# Shaping a minibinder against a 2OG-Fe dioxygenase

The starting design, a 90-residue minibinder, lays its first helix and a four-stranded sheet against a 2OG-Fe dioxygenase family protein from Enterobacterales. All structures and binding outcomes here are computed, not measured.

Target sequence: MKLIDEFYALPLNLINTTANEIKKQGWAFIAGQDVIDDLELDYDYVSSFGCYWDSLVRDEFMADNGTYRYRRYSHFRLEDPHGKLILLPHEPYSQSTEFNYLNGGVERYYPPLETNFINHPLFISLIRGLAQIFNCAEKETRTWTIRLYPYRILTNKIETGKPTPEGLHRDGVDYIAMALIRRVNVSGGVTTITDSQRTPLHSKTLNQPMDIIVADDRRIMHEVSPISCSQGSQGYRDVLVIAFERECPC

Starting binder: MSKSRKLFEEFLKRLSEKQLKEFEEKVEKRKEESDGKLFFFVILYFTKDGKTYKDLLVIFLPEDGNEEILVVSIDENSGKAEIYVKIFPN

Predicted starting complex, target first:
Amino acid sequence: MKLIDEFYALPLNLINTTANEIKKQGWAFIAGQDVIDDLELDYDYVSSFGCYWDSLVRDEFMADNGTYRYRRYSHFRLEDPHGKLILLPHEPYSQSTEFNYLNGGVERYYPPLETNFINHPLFISLIRGLAQIFNCAEKETRTWTIRLYPYRILTNKIETGKPTPEGLHRDGVDYIAMALIRRVNVSGGVTTITDSQRTPLHSKTLNQPMDIIVADDRRIMHEVSPISCSQGSQGYRDVLVIAFERECPC
Amino acid sequence: MSKSRKLFEEFLKRLSEKQLKEFEEKVEKRKEESDGKLFFFVILYFTKDGKTYKDLLVIFLPEDGNEEILVVSIDENSGKAEIYVKIFPN
């Protein structure tokens, strides 16, 4: 029998191990080498996915008036394991009002994700794999609203890049994934995970393509240290942040 | 061989010869109809009504057409497999 040309399934042991770590400690780390190897990806496929960060659009809504952040935004719905990943109608992003709607509630328009990004095999495999991990952590199949935040953070001689200019925080969702795409000529960008009392639990620099931290956003807080050029005059850090929120009124 | 490829091959070994042929024909047909633009597979595990299922999804994403998902679902208790297609209009 001829095999299907492309395979994009996470092994069950990776799903179960990751879900168990989330349940135990509130977060887990997935090494990018394991993602690449387990999905049978070649380097060209990973590199082509990363090229979509070159067309991100400068964020004009930075509270510190910084010019170092580039992004897009789209959101999706996944109703069940057999359903399609539904691109929802594009709308302005607003910070979760559940968190602090007295201070946050400004709607911000960002350009949507590009069609070829949305249809990229790595993107689809990652989203469905994360859904399986989070369903396993929930011990139940959920309907998810899934928000996508590709970011490029620049740094140069004049401007320090701040991946989390707000500092230590929660996103106000159920689960997050923070996937490194590329680091070019940067130092810093250390991810710190704390409990809800701000006690440090772990610090890790995501270094390799597809290194991923997944976290229960109800249990832990996170931040990423500023970046600066390691050599020369400029650098950047590319990440994909993915937020999963259960669709139920509680 | 990757863990994902091994998982896929082990899944297919659980189909009867007739079902494997049906699966291959449905894949080939959709590749031809979509010019082989994009497809993927996912293996899912879930429990419903006290039964455990292991499902293979093959996803077809044509540029100008409907998304289709070919599902092969194995009831882990009986070993019985079912093959069907879901079509999602644009």
């Amino acid at each position: 029998m001829k095999l299907i040309d492309e395979f994009y399934a996470l092994p069950l042991n990776l799903i179960n191990t990751t879900a168990n770590e989330i349940k135990k400690q509130g977060w887990a780390f997935i090494a990018g080498q394991d993602v690449i190897d387990d999905l049978e990806l070649d380097y060209d496929y990973v590199s082509s996915f990363g090229c979509y960060w070159d067309s991100l659009v400068r964020d004009e809504f930075m509270a510190d008036n910084g010019t170092y952040r580039y992004r897009r935004y789209s959101h999706f719905r996944l109703e069940d394991p057999h359903g399609k990943l539904i691109l929802l109608p594009h709308e302005p992003y607003s910070q979760s009002t559940e968190f602090n709607y007295l201070n946050g509630g400004v709607e911000r328009y960002y350009p949507p994700l590009e069609t070829n990004f949305i249809n990229h095999p790595l993107f689809i495999s990652l989203i469905r794999g994360l859904a399986q991990i989070f369903n396993c952590a929930e011990k139940e199949t959920r309907t998810w609203t899934i928000r996508l935040y590709p970011y490029r953070i620049l740094t140069n001689k004049i401007e320090t890049g701040k991946p989390t200019p707000e500092g230590l925080h929660r996103d106000g969702v159920d689960y997050i994934a923070m996937a490194l795409i590329r680091r070019v000529n940067v130092s810093g960008g250390v991810t710190t995970i704390t409990d809800s009392q701000r006690t440090p639990l772990h610090s890790k620099t995501l270094n390799q393509p597809m290194d991923i931290i997944v976290a229960d956003d109800r249990r832990i807080m996170h931040e990423v240290s500023p970046i600066s050029c390691s050599q020369g005059s400029q650098g950047y850090r590319d990440v994909l942040v993915i937020a999963f929120e259960r669709e139920c009124p509680c | 061989m990757s863990k994902s490829r091994k998982l896929f091959e082990e899944f297919l070994k659980r189909l009867s010869e007739k079902q494997l042929k049906e699966f291959e024909e449905k894949v080939e047909k959709r590749k031809e109809e979509s010019d082989g633009k994009l497809f993927f597979f996912v293996i899912l595990y879930f429990t419903k009504d006290g039964k455990t299922y292991k499902d293979l999804l093959v996803i077809f994403l044509p540029e100008d057409g409907n998304e289709e998902i070919l599902v092969v679902s194995i009831d882990e208790n009986s070993g019985k497999a079912e093959i069907y297609v879901k079509i999602f209009p644009n």

The binder's first helix meets the target's N-terminal segment and acidic D38 and E40. Its sheet covers the target helix bearing P121, I124 and R128, and the loop from P81 to K84. Every change below is to the binder and builds on the best design so far.

## The sheet face

What happens with L44->Q and F88->L, when L44 rests on target P81 and Q132, and F88 on G83 and K84? The pair is predicted to impair binding. Q44 adds a hydrogen bond to the P81 backbone, but L88 loses G83, so the new bond may not repay the lost nonpolar cover.

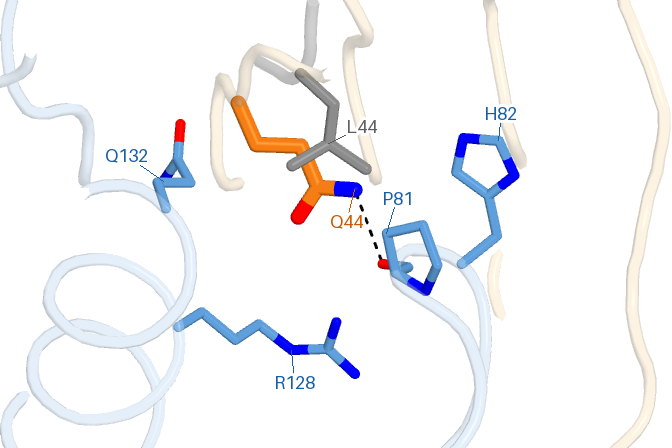
L44->Q near target P81 and Q132, with the old side chain gray, the new orange and the target blue. Only one of the repeated predictions is pictured each time, with dashes for its possible hydrogen bonds; the text counts only contacts that most of the models share.

How about Y45->I and K86->H, at positions touching target L12 and H82 respectively? This design comes out behind in the prediction. Both replacements keep their partners, so the contacts offer little explanation.

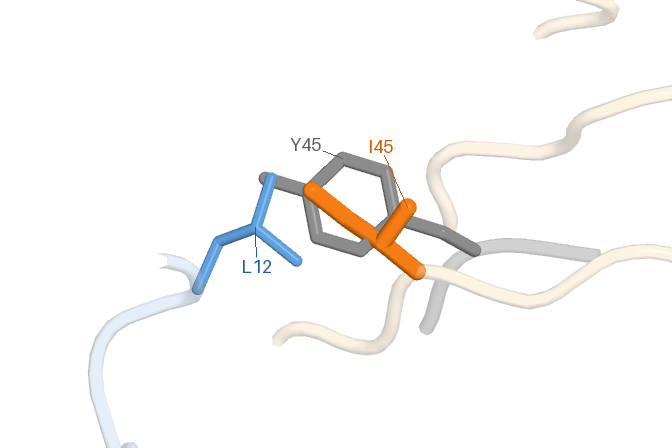
Y45->I beside target L12.

Can L38->Q and L57->V stand in for leucines lying on target P121 and H82? Computed binding goes down sharply, and no reliable bound arrangement emerges. Making one contact polar while shortening the other may remove too much hydrophobic support.

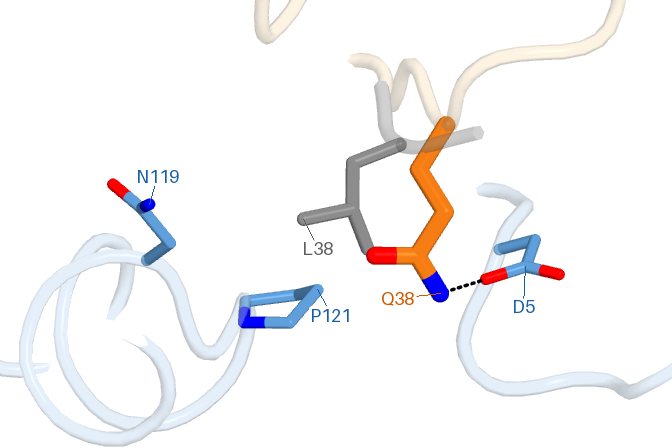
L38->Q near target D5, N119 and P121.

What about L57->D, again at target H82, with Y84->F, where the tyrosine only grazes that histidine? Predicted affinity is lower. D57 hydrogen-bonds to H82 and forms a salt bridge with target R128, while F84 has no lasting contact. Stripping water from the carboxylate may cost more than these bonds return.

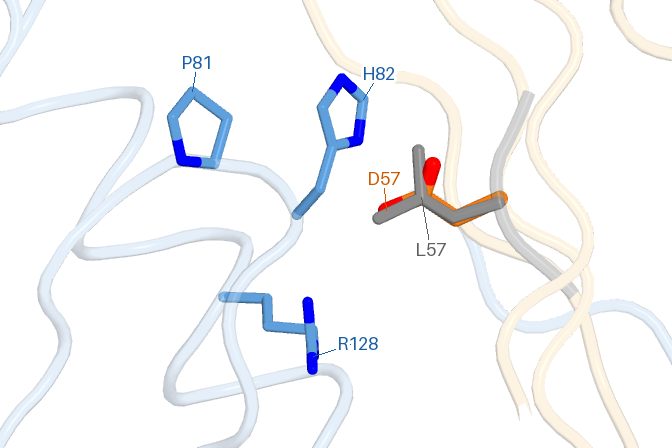
L57->D near target P81, H82 and R128.

## The first helix and the sheet's edge

Binder K3 touches target P11 and D38, and F41 lies on E6 and F7. What do K3->E and F41->L do? They are predicted to improve binding, and both are kept. E3 bonds to D38 through its backbone, despite their like charges, and L41 only brushes target Y8 and A9. A smaller residue may let the strand settle, though neither change is tested alone.

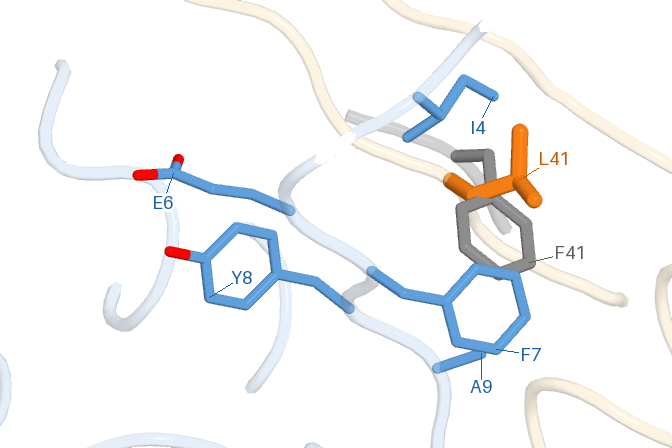
F41->L beside target F7, Y8 and A9.

T47 scarcely reaches target T141, so what does T47->W bring? The change is computed to be unfavorable. W47 spreads over target N135, C136, K139 and E140 and bonds to T141 through its backbone, gains that leave the result unexplained.

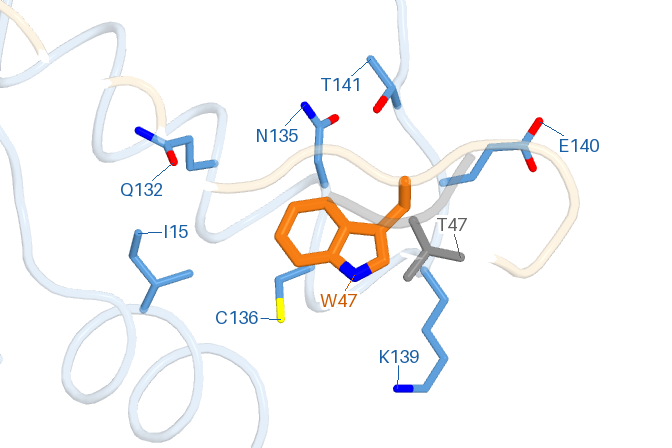
T47->W near target N135, C136, K139, E140 and T141.

And if T47->W comes with L7->E, replacing a leucine against target L12? This design comes out ahead in the prediction, and both changes stay. W47 makes the same contacts, while E7 lies along target P11 and L12 and hydrogen-bonds to the backbone of L12 and N13. Since tryptophan alone falls behind, the glutamate makes the difference, probably by anchoring the helix.

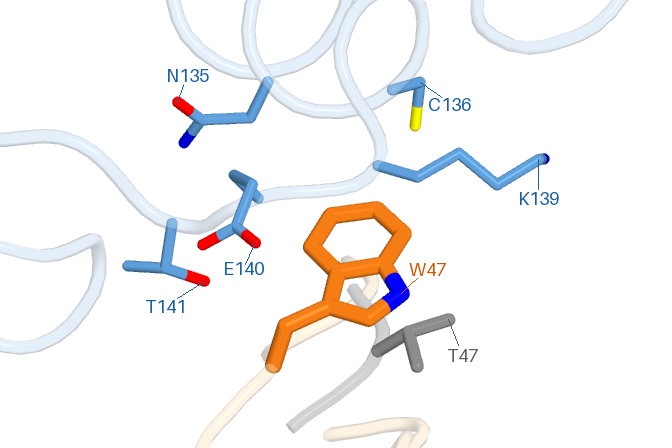
T47->W, in the design with L7->E, near target N135, C136, K139, E140 and T141.

## Around the central strand

What follows from F23->Y, at a position with no regular target contact, and K54->L, which touches target L12? Predicted affinity is much lower, and the model cannot place the binder confidently. An added hydroxyl or a lost charge might disturb the binder's own fold, but that is conjecture.

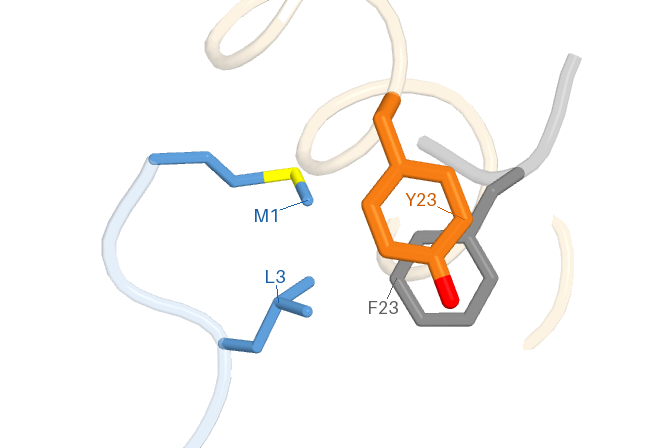
F23->Y overlaid on the earlier design's pose, near target M1 and L3.

Binder F40 sits on target P121 and I124, and E67 forms a salt bridge with K84. How do F40->M and E67->L fare? Computed binding goes up, and both carry forward. M40 contacts I124 and S125, and L67 still lies against K84. Flexible methionine may fit the helix better than a rigid ring, although leucine could also contribute.

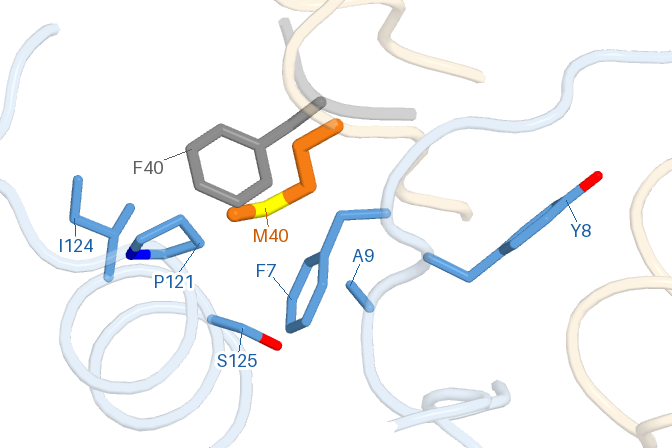
F40->M among target F7, Y8, A9, I124 and S125.

Does D35->P matter, in a binder loop that makes no sustained target contact? It is computed to be favorable and is retained. P35 also stays clear of the target, but nearby binder L38 gains target D5. Proline may stiffen the loop leading into the strand.

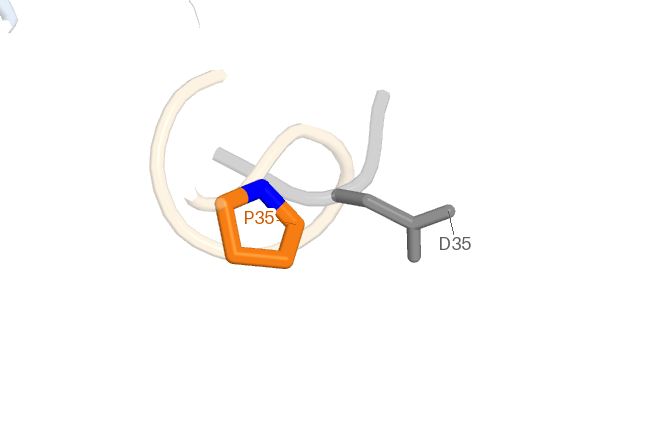
D35->P, with no target residue close enough to draw.

What of E3->R, where the glutamate touches target P11 and bonds to D38 through its backbone, plus Y45->L against target L12? Predicted affinity is about the same, so neither is adopted. R3 gains a salt bridge with D38 and a hydrogen bond to target N13, and L45 keeps L12. Water may compete for those new polar contacts.

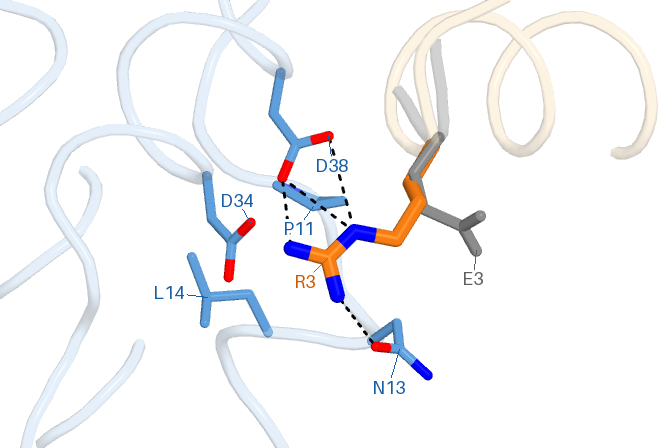
E3->R near target P11, N13 and D38.

Binder K37 only skims target D5, as I43 does L12 and Q132. Do K37->A and I43->L register? Computed binding holds level, and the best design so far stands. L43 settles on L12 and A37 has no stable partner, suggesting that these peripheral contacts count for little.

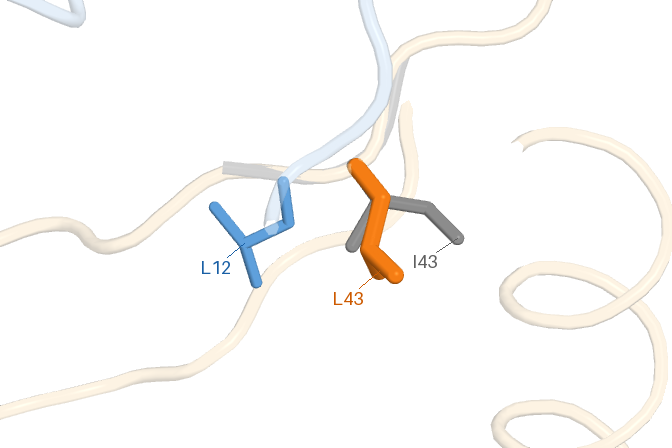
I43->L beside target L12.

## Along the target's N-terminal segment

By now E7 bonds to the backbone of target L12 and N13, and M40 touches F7, Y8, A9, I124 and S125. What if E7->L and M40->F restore the originals? The design comes out far behind in the prediction. L7 keeps its packing but cannot make those bonds, F40 reaches only F7 and I124, and binder F39 loses a backbone bond to target D5. Both reversals plausibly loosen the hold on this segment.

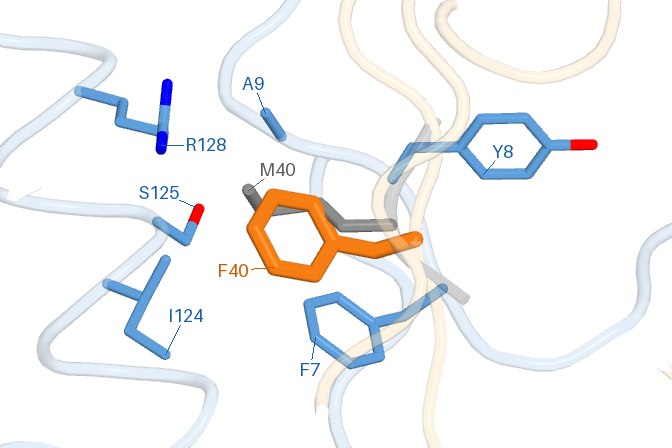
M40->F among target F7, Y8, A9, I124 and S125.

F39 pairs its backbone with target D5 and F7 and lies on E6, while L61 touches F7 and I124. Where do F39->K and L61->F lead? They are predicted to impair binding severely. K39 forms a salt bridge with E6 but loses the backbone pairing, and F61 trades F7 for target P121. The larger ring may push the strands apart.

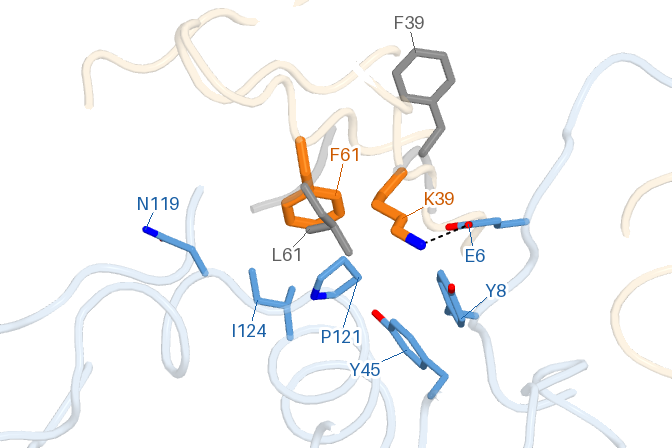
F39->K and L61->F near target E6, P121 and I124, with the old binder laid onto the new pose.

Suppose F39->K comes instead with F46->R, whose phenylalanine covers target D80, P81, H82 and T141? Predicted affinity is essentially unchanged, and neither is kept. K39 now preserves the backbone pairing, and R46 loses D80 but hydrogen-bonds to H82. Lysine can evidently fit here, which points toward L61->F as the cause of the preceding drop.

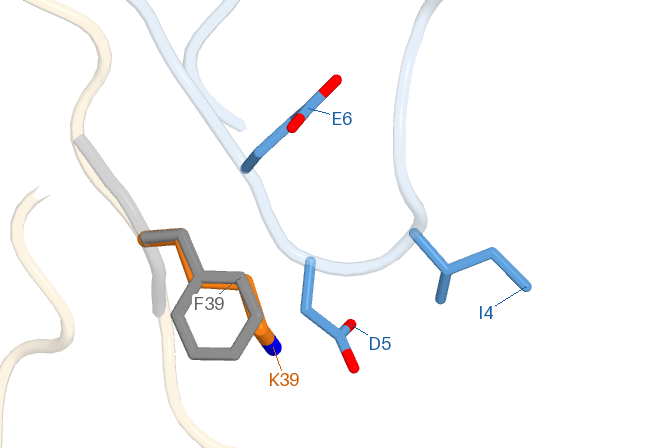
F39->K beside target I4, D5 and E6.

S4 touches target Y8 and bonds to the backbone of A9 and D38, while L44 rests on P81 and Q132. What comes of S4->F and L44->A? The prediction is roughly a tie, so both are set aside. F4 gives up the bonds but covers target Y8, A9 and P11, and A44 retains only Q132. Gains and losses may cancel.

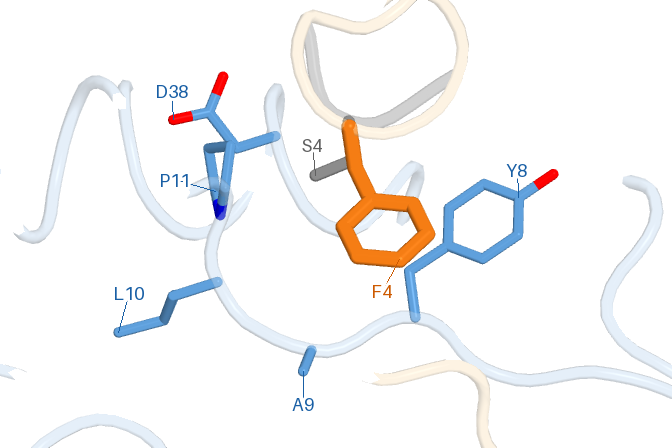
S4->F near target Y8, A9, P11 and D38.

How does F39->L, on the strand paired with target D5 and F7, do alongside K54->R, now barely in reach of target L12? Computed binding hardly moves, and the best design so far remains. L39 loses target E6 but keeps both backbone bonds, and R54 rests on L12. At position 39, the backbone seems to matter more than the side chain.

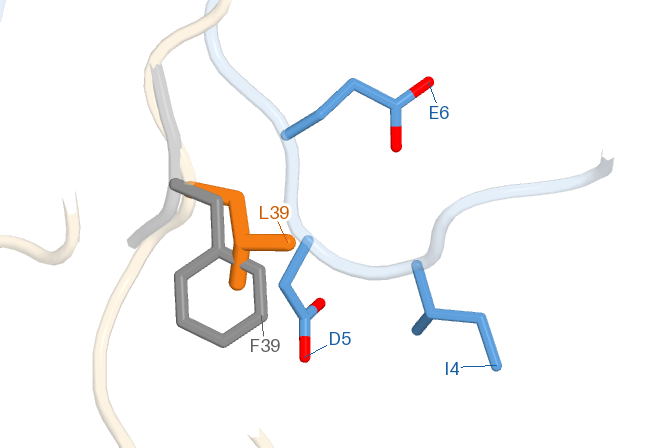
F39->L beside target I4, D5 and E6.

## What this target wants

The best design overall carries K3->E, L7->E, D35->P, F40->M, F41->L, T47->W and E67->L. Its predicted binding is far better than the starting design's, with a confidently modelled interface.

Final binder: MSESRKEFEEFLKRLSEKQLKEFEEKVEKRKEESPGKLFMLVILYFWKDGKTYKDLLVIFLPEDGNLEILVVSIDENSGKAEIYVKIFPN

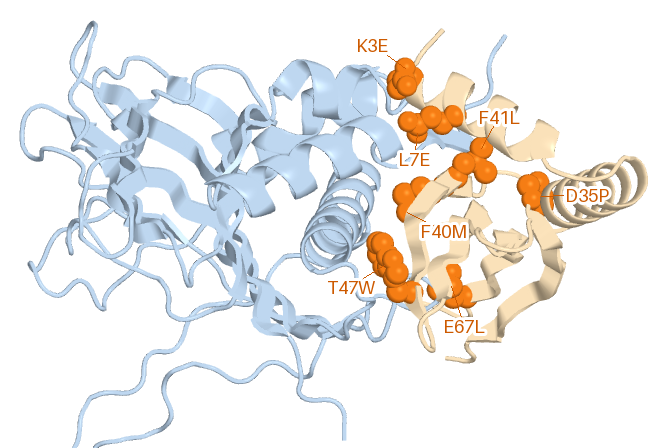
The final complex, with the target pale blue, the binder pale orange and the changed side chains as orange spheres.

The predictions favor a binder strand whose positions 39 and 41 pair with the backbone of target D5, F7 and A9. They favor glutamate at binder position 7 to hold the backbone of target L12 and N13, and proline at 35 in the loop before the strand.

Nonpolar binder side chains supply much of the rest: M40 and L61 between target F7 and I124, L38 on P121, and L57 on H82. Support for these comes from paired changes, so their individual shares are uncertain. Binder positions 3 and 39 accept quite different side chains.

The predictions discourage extra bulk at binder position 61, polar replacements at 38 and 57, and tryptophan at 47 without E7. A new salt bridge or a larger contact patch does not by itself raise predicted affinity, especially when backbone pairing or hydrophobic packing is lost in exchange.